Engineer: What surface of the target does this binder cover?

Analyst: A largely helical patch on an HTH crp-type domain-containing protein, where leucines, methionines and phenylalanines lie among a few charged side chains. Every structure and outcome here is a computed prediction, with no laboratory measurement behind it.

Engineer: The target sequence is: MVGTAKDEDIAADLIRTVSRHSLAYMLCAASEMFRHYDFDPLDLMIIHAVLNANVLKIMKNPELDRQFGSIQAVEPDKIKQGVSRAALSRFFGLPIETVRRRADRLKKQGIFRETDQGLIVTEANQFKFGNNHELQRTNMLLVRKFLRDLTEAGVELPGGI

The starting minibinder is: MREFLREKFKGLSPKAVEYFELKLAVYFHNQLRAPGLSEEERRYLEEEKREAAEAFREYFRKR

Here is the predicted structure of the unmutated complex.
């Protein structure tokens, strides 16, 4: 089932409203990110996709999610889920050669490390890319605004709350 | 879509807009290949994709 209850809570005439507010959040988040990082956009997108894949088990376990929830939290490499270059290629819709070349360069730069399960963003580099405290605080404000904007526009949150 | 994006792109750096373009391309890639996609859903997604592409072309043409 795609998302619990979300189709129940959204009237057909609010689909574009949800789309506009989510796009506004994504644009603001992207703008803030590039105030902090000077990376090629595709490289940064690959870095963030690997970071997200690395923490999927944490996100699915509420106890672990809370344990690593503070702004000072750093996920140890040993609990990270590696992600393969093939999985990234399928997710992005990019040729495997493109993903391989960029991932290999990022590995030589020390940003990625190889594990038996694939790529991880190393603990040492997480402070540079995923643990920017100013960016994290700003993102929290943007998320709060996004949720408020949806509620004020009449969009009910799914029943999982 | 196009008018909304045109307004939101004001003051954004080309790198931020390029990153957003990549994110939307991934979004459309995954949505358009989802199992069970209805013809109505496909038309909506393709229309939104076309409108976004026009906004990106307009932004980058000025650069």
């Amino acid at each position: 089932m795609v998302g619990t209850a979300k189709d129940e809570d959204i009237a057909a005439d609010l689909i574009r409203t949800v789309s506009r507010h989510s796009l506004a959040y994504m644009l603001c988040a992207a703008s803030e990110m590039f105030r902090h990082y000077d990376f090629d956009p595709l490289d940064l997108m690959i870095i963030h996709a690997v970071l997200n894949a690395n923490v999927l088990k944490i996100m699915k376990n509420p106890e672990l999610d809370r344990q690593f929830g503070s702004i000072q939290a750093v996920e140890p490499d040993k609990i990270k889920q590696g992600v393969s270059r093939a999985a990234l290629s399928r997710f992005f819709g990019l040729p495997i050669e493109t993903v391989r070349r960029r991932a290999d360069r990022l590995k030589k730069q020390g940003i990625f490390r190889e594990t038996d399960q694939g790529l991880i963003v190393t603990e040492a580099n997480q402070f540079k890319f995923g643990n920017n405290h100013e960016l994290q605080r700003t993102n929290m404000l943007l998320v709060r605004k996004f949720l408020r904007d949806l509620t004020e526009a009449g969009v009910e949150l799914p029943g999982g709350i | 879509m196009r008018e909304f994006l045109r307004e939101k792109f004001k003051g954004l750096s080309p790198k931020a807009v390029e990153y957003f373009e990549l994110k939307l391309a991934v979004y459309f890639h995954n949505q358009l290949r989802a199992p069970g996609l209805s013809e109505e859903e496909r038309r909506y997604l393709e229309e939104e994709k076309r409108e976004a592409a026009e906004a990106f072309r307009e932004y980058f043409r000025k650069r």

The first round swaps Phe20Ala + His29Tyr + Asn30Gln + Gln31Ala into the binder. What do the original residues touch?

Analyst: On the target, Phe20 lies against Leu23, Met26 and Leu27. His29 and Asn30 hydrogen-bond to the backbone of Arg90 and Phe91 respectively, and Gln31 has no lasting partner. Computed binding goes down sharply, with no reliable pose. Disturbing nonpolar packing and polar contacts together may be too much, but no single swap can be blamed.

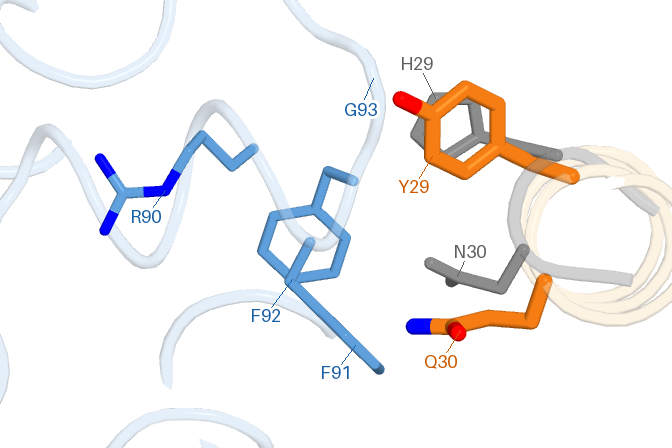
His29Tyr + Asn30Gln overlaid on the earlier pose near target Arg90 to Gly93, with old side chains gray, new ones orange and target residues blue. Dashes in these pictures mark polar contacts in a single prediction; a bond that most other predictions lack is treated as absent in the text.

Engineer: What about Lys23Val alone?

Analyst: Binder Lys23, in the second helix, rests on target Met45. Computed binding goes down steeply, and the placement becomes uncertain. In this setting, short, branched valine may be a poor substitute for lysine's long carbon chain.

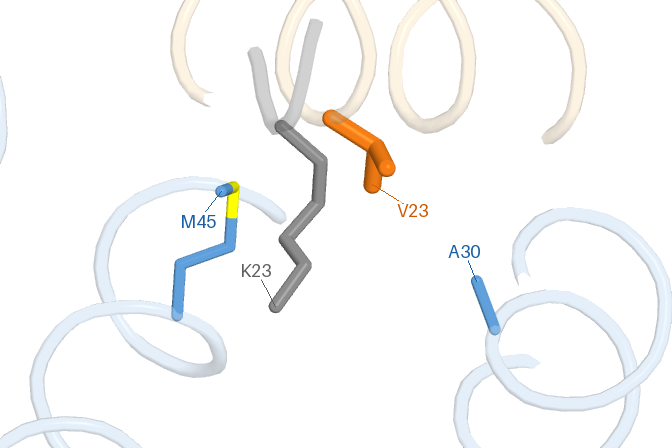
Lys23Val beside target Ala30 and Met45.

Engineer: And Arg2Gly + Phe20Ala + His29Tyr + Asn30His?

Analyst: Arg2 has no regular target contact, and the others sit as before. Computed binding goes up, making this the current lead. Ala20 touches only target Met26, while Tyr29 and His30 preserve the backbone hydrogen bonds, their rings lying against target Phe92 and Phe91 respectively. Rings with hydrogen-bond donors plausibly suit this spot. Phe20Ala + His29Tyr also appears in round one, so the accompanying swaps evidently matter.

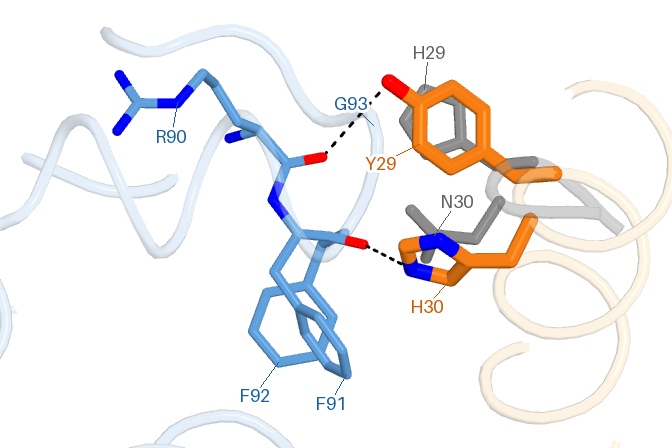
His29Tyr + Asn30His beside target Arg90, Phe91, Phe92 and Gly93.

Engineer: How does Phe4Gln + Leu12Met + Ser13Asp + Tyr29Leu fare?

Analyst: Phe4, in the first helix, covers target Arg20, Leu23 and Ala24. In the following loop, Leu12 meets target Leu27 and Ser31, and Ser13 grazes Phe34. Tyr29 bonds to target Arg90. Computed binding goes down heavily, leaving no dependable pose. Removing aromatic rings at both ends of the interface could explain it.

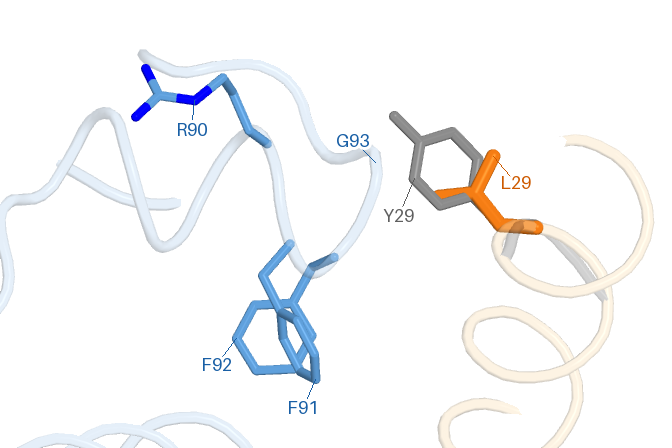
Tyr29Leu overlaid on the earlier pose near target Arg90 to Gly93.

Engineer: Next is Gly2Lys + Ala20Met + Ala25Gln + Val26Ala.

Analyst: Gly2 and Ala25 lack steady partners, Ala20 touches target Met26, and Val26 sits against target Met45 and Phe92. There is a large drop in computed binding. Ala26 only skims Phe92, and Met20 contacts target Leu27 instead of Met26, while binder Leu5 and Lys8 lose their packing. A gap at 26 and added bulk at 20 may both unsettle the fit.

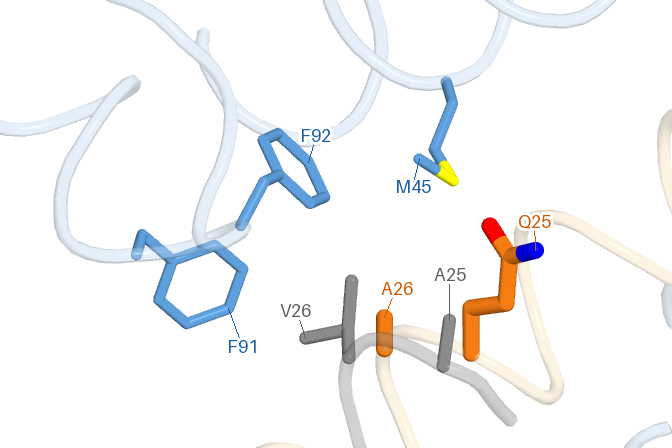
Val26Ala + Ala25Gln near target Met45, Phe91 and Phe92.

Engineer: What happens with Phe4Tyr + Ala20Glu + Leu22Tyr?

Analyst: Phe4 and Ala20 face the target helix carrying Leu23 and Met26, and Leu22 nestles against target Pro41, Leu42 and Met45. Computed binding goes down a long way, and the complex is no longer modelled with confidence. Each swap brings a polar group to a greasy surface, where shedding water is probably costly.

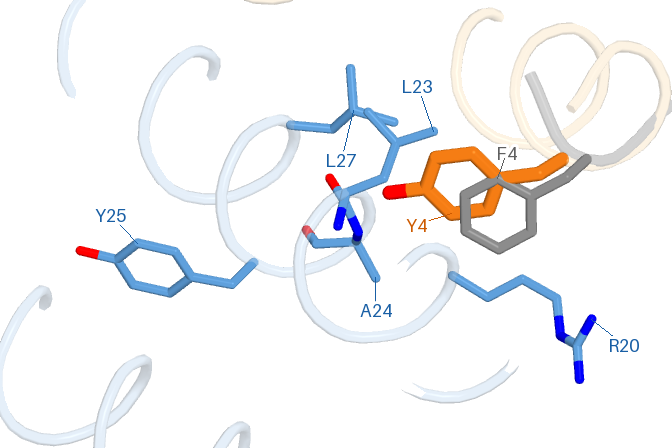
Phe4Tyr overlaid on the earlier pose near target Arg20, Leu23, Ala24 and Leu27.

Engineer: And Lys15Arg + Tyr19Leu + Ala20Ser + Tyr29Pro?

Analyst: Lys15 forms a salt bridge with target Asp38 and lies along Phe34 and Pro41. Tyr19 spans target Ala30, Met33, Phe34, Pro41 and Met45, Ala20 meets Met26, and Tyr29 bonds to Arg90. Computed binding goes down sharply, without a trustworthy pose. Leucine probably cannot fill tyrosine's space, and proline tends to break helices.

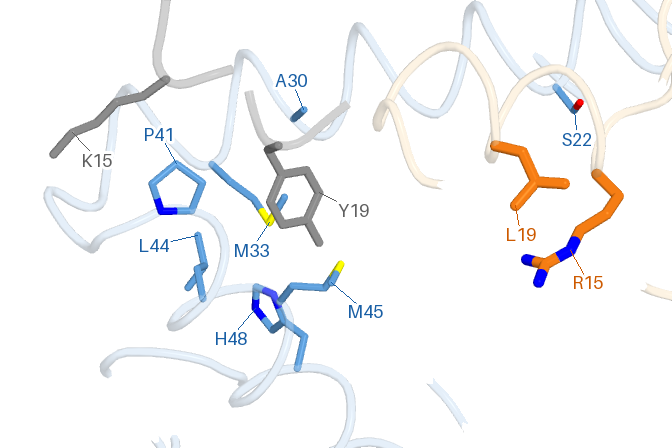
Tyr19Leu + Lys15Arg overlaid on the earlier pose near target Met33, Pro41, Leu44 and Met45.

Engineer: Take Gly2Lys + Gly11Asn + Tyr29Lys + Glu48Met.

Analyst: Gly2 has no partner and Gly11 brushes target Ser31. Tyr29 covers target Phe92 and Gly93 besides bonding to Arg90, and Glu48, in the third helix, pairs with target Arg16. Here computed binding goes down by a wide margin. Lys29 retains the hydrogen bond but loses the packing, and Met48 trades the salt bridge for contact with target Ser19. Either loss could be responsible.

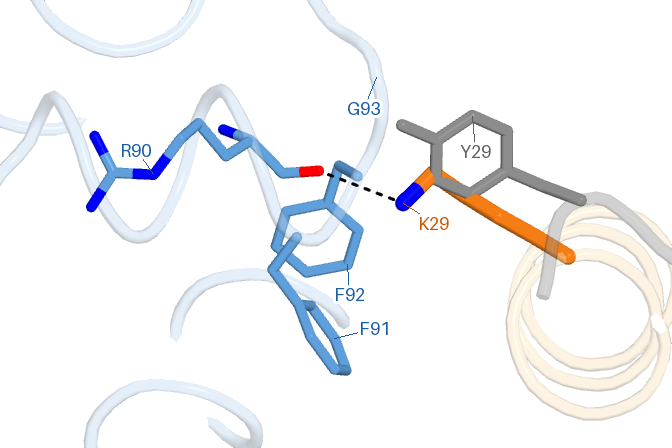
Tyr29Lys beside target Arg90 to Gly93.

Engineer: What does Phe4Leu + Lys8Tyr + Lys15Tyr do?

Analyst: Phe4 lies over target Leu23, Lys8 leans on target Leu27, and Lys15 pairs with target Asp38. Computed binding goes down steeply, and no convincing pose emerges. Tyrosine cannot supply the charge for that salt bridge, which is one possible cause.

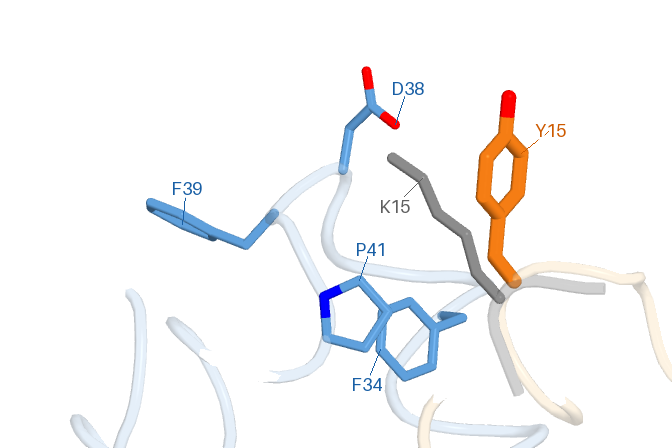
Lys15Tyr overlaid on the earlier pose near target Phe34, Asp38, Phe39 and Pro41.

Engineer: And Phe9Leu by itself?

Analyst: Phe9, in the first helix, touches target Leu27 in the starting design but has no steady contact in the current lead. Computed binding goes up, and the swap is carried forward. Leu9 just grazes Leu27, while binder Met1, Phe4 and Leu12 each shed some packing. The contacts don't explain the gain; leucine may fit better within the binder.

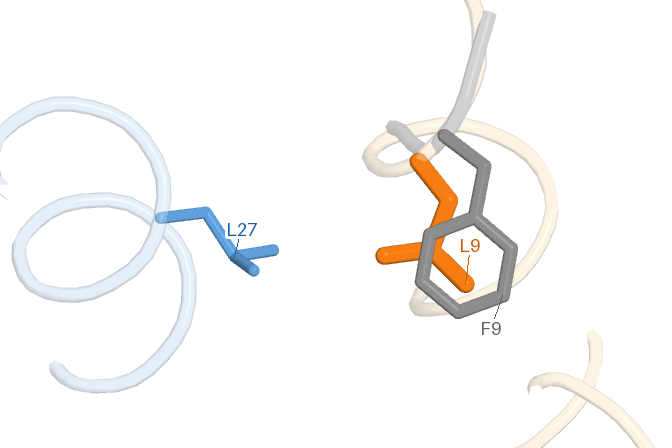
Phe9Leu beside target Leu27.

Engineer: What about Lys62Ser?

Analyst: Lys62 sits in the binder's tail, clear of the target. Computed binding stays about level, so the current lead stands. Serine makes no lasting contact either, which likely explains it.

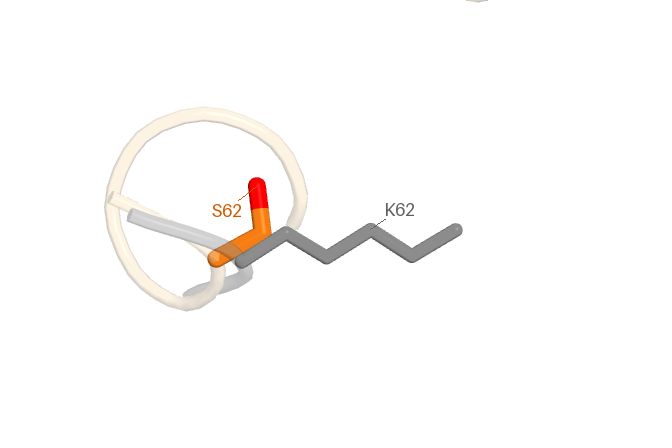
Lys62Ser, with no target residue close enough to draw.

Engineer: How about Met1Val + Leu5Val + Ala16Met?

Analyst: Met1 skims target Arg16 and Leu23, Leu5 rests on that same leucine, and Ala16 sits against target Phe34. Computed binding goes down heavily, and the pose is uncertain. The valines may fall short, or methionine may crowd the target.

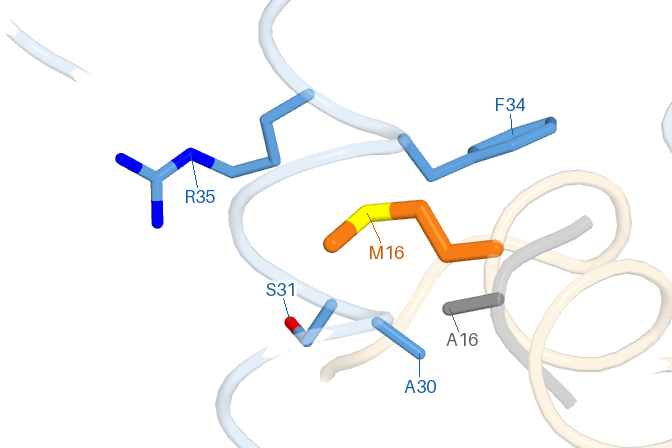
Ala16Met near target Ala30, Ser31, Phe34 and Arg35.

Engineer: And Ala16Met alone?

Analyst: Only the small side chain facing target Phe34 changes. Computed binding again goes down sharply, with no reliable placement. This swap is thus enough for a large loss, probably because the helices approach too closely there to admit methionine.

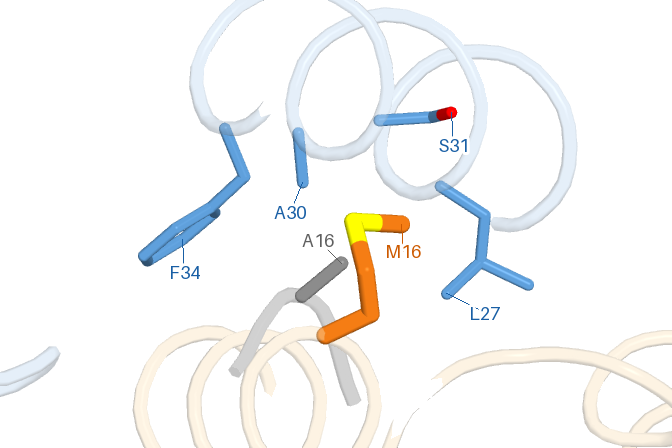
Ala16Met near target Leu27, Ala30, Ser31 and Phe34.

Engineer: Next comes Lys23Val + Leu24Met + Ala34Lys.

Analyst: Binder Lys23 touches target Met45, Leu24 touches target Leu23, and Ala34 is in a loop without a partner. Computed binding holds roughly steady, and the swaps are not kept. Val23 lightly brushes target Met26 and Met45, Met24 reaches both Leu23 and Met26, and Lys34 finds no partner. Valine's cost in round two therefore seems to depend on its surroundings, which now include alanine at 20 and methionine at 24.

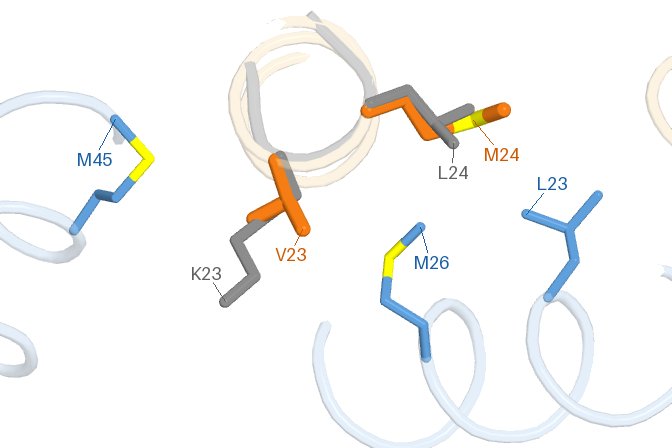
Leu24Met + Lys23Val beside target Leu23, Met26 and Met45.

Engineer: What does Leu24Met do on its own?

Analyst: Leu24 starts out against target Leu23. Computed binding is essentially unchanged, and so is the current lead. Flexible methionine extends to target Met26 as well, but an added contact need not bring a predicted gain.

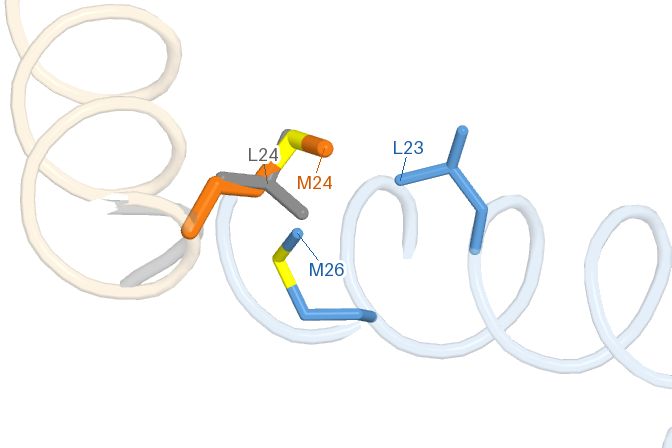
Leu24Met beside target Leu23 and Met26.

Engineer: And Lys23Val + Leu24Met + Tyr27Gln?

Analyst: The first two residues meet target Met45 and Leu23 as before, and binder Tyr27 has no steady target contact. Computed binding goes up, and this becomes the current lead. Val23 and Met24 sit as in round fourteen, and Gln27 has no partner. That comparison points toward Tyr27Gln, perhaps because glutamine favors a helix, but it is never tried alone and the contacts offer no explanation.

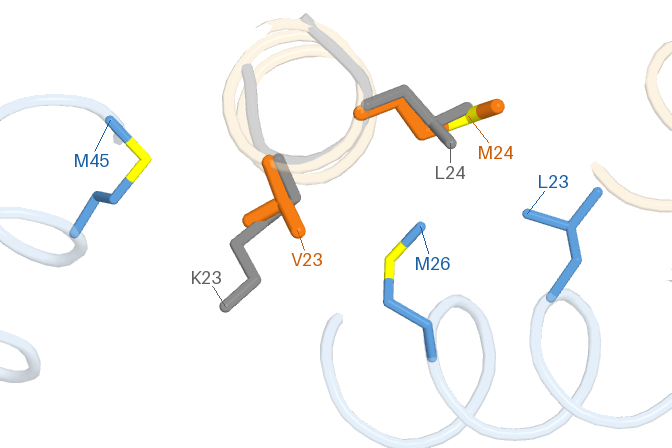
Leu24Met + Lys23Val near target Leu23, Met26 and Met45.

Engineer: How does Phe4Tyr + Tyr19Val + Val26Met + Tyr29Phe turn out?

Analyst: Phe4 covers target Arg20 and Leu23. Tyr19 now also touches target Leu44 and hydrogen-bonds to His48. Val26 meets target Met45 and Phe92, and Tyr29 bonds to Arg90. Computed binding goes down a long way, with no credible pose. Valine likely leaves a cavity at 19, and both replaced tyrosines lose their hydroxyls.

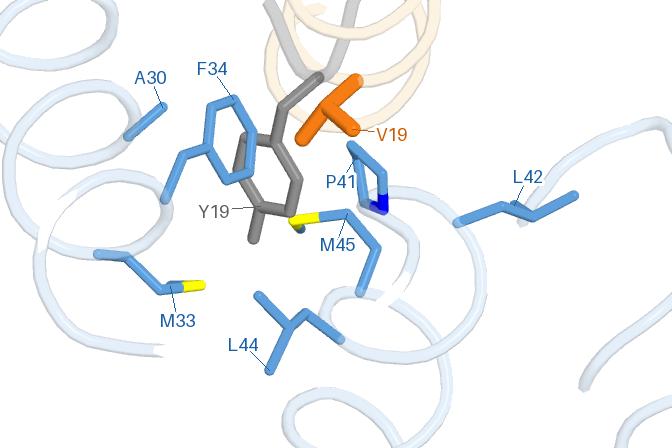
Tyr19Val among target Ala30, Met33, Phe34, Pro41, Leu44 and Met45.

Engineer: And Ala16Tyr + Glu18Ile + Tyr19Arg?

Analyst: Ala16 grazes target Ala30, Ser31 and Phe34. Glu18 lies on target Pro41, near the similarly charged Asp40, and Tyr19 fills its mostly nonpolar site. Computed binding goes down steeply, and the pose is unresolved. Crowding at 16 and a buried charge at 19 probably outweigh any relief from removing the repulsion.

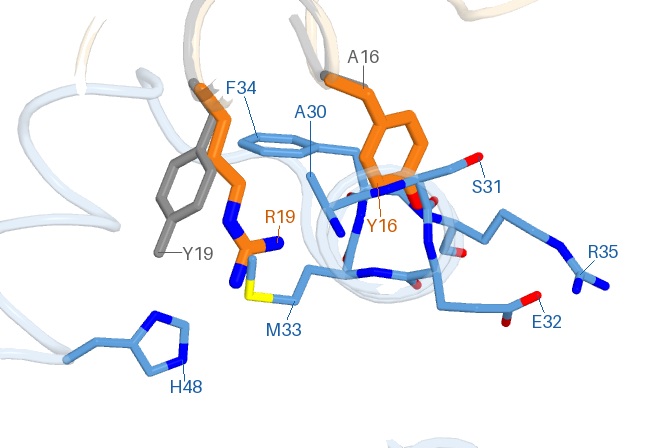
Tyr19Arg + Ala16Tyr overlaid on the earlier pose near target Ala30, Met33, Phe34 and His48.

Engineer: What about Lys62Ser on the current lead?

Analyst: The tail lysine still has no target partner. Computed binding barely moves, and the swap is left out. Serine also stays clear, so this position seems to matter little.

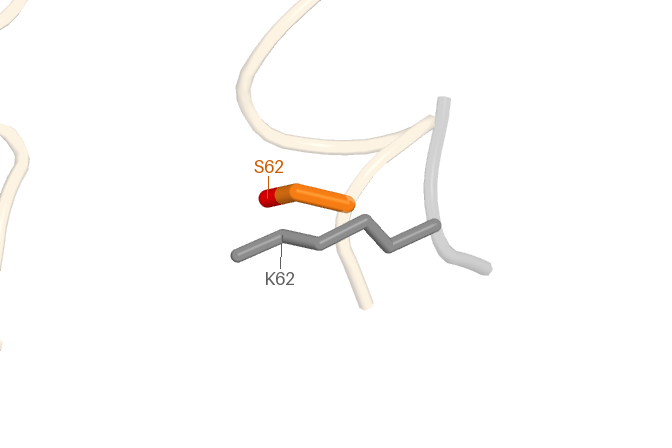
Lys62Ser, too far from the target for any of its residues to be drawn.

Engineer: Which design is best overall?

Analyst: The one from round sixteen, carrying Arg2Gly + Phe9Leu + Phe20Ala + Lys23Val + Leu24Met + Tyr27Gln + His29Tyr + Asn30His. Its computed binding is far above the starting design's, and its interface is predicted with confidence.

Its sequence is: MGEFLREKLKGLSPKAVEYAELVMAVQFYHQLRAPGLSEEERRYLEEEKREAAEAFREYFRKR

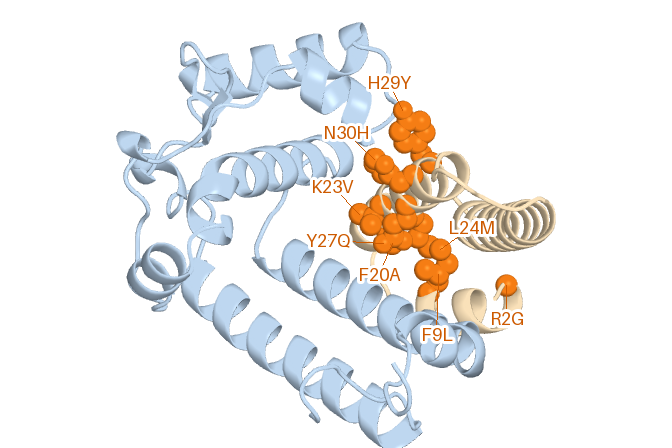
The final complex, with the target pale blue, the binder pale orange and side chains that differ from the start as orange spheres.

Engineer: So what does this target want from a binder?

Analyst: The predictions favor a closely fitted, mostly nonpolar face on the second helix. Binder Tyr19 sits at its center, spreading over target Met33, Phe34 and Met45 and bonding to His48. Medium-sized Leu22 and Val26 share target Met45. Position 16 appears to need a small side chain, and alanine at 20 with leucine or methionine at 24 suits the surface around target Leu23 and Met26.

Farther along, they favor rings that can hydrogen-bond, with Tyr29 and His30 addressing the backbone of target Arg90 and Phe91. On the other flank, binder Phe4, Leu5, Lys8 and Leu12 cover target Leu23 and Leu27. Opposite charges complete the rim: binder Lys15 with target Asp38, and binder Glu48 with target Arg16.

They disfavor bulk at 16, most directly, and also variants that replace Tyr19, strip the ring from 29, break those salt bridges or put polar groups against the greasy patch. Those latter warnings come from combined swaps, so each is less certain.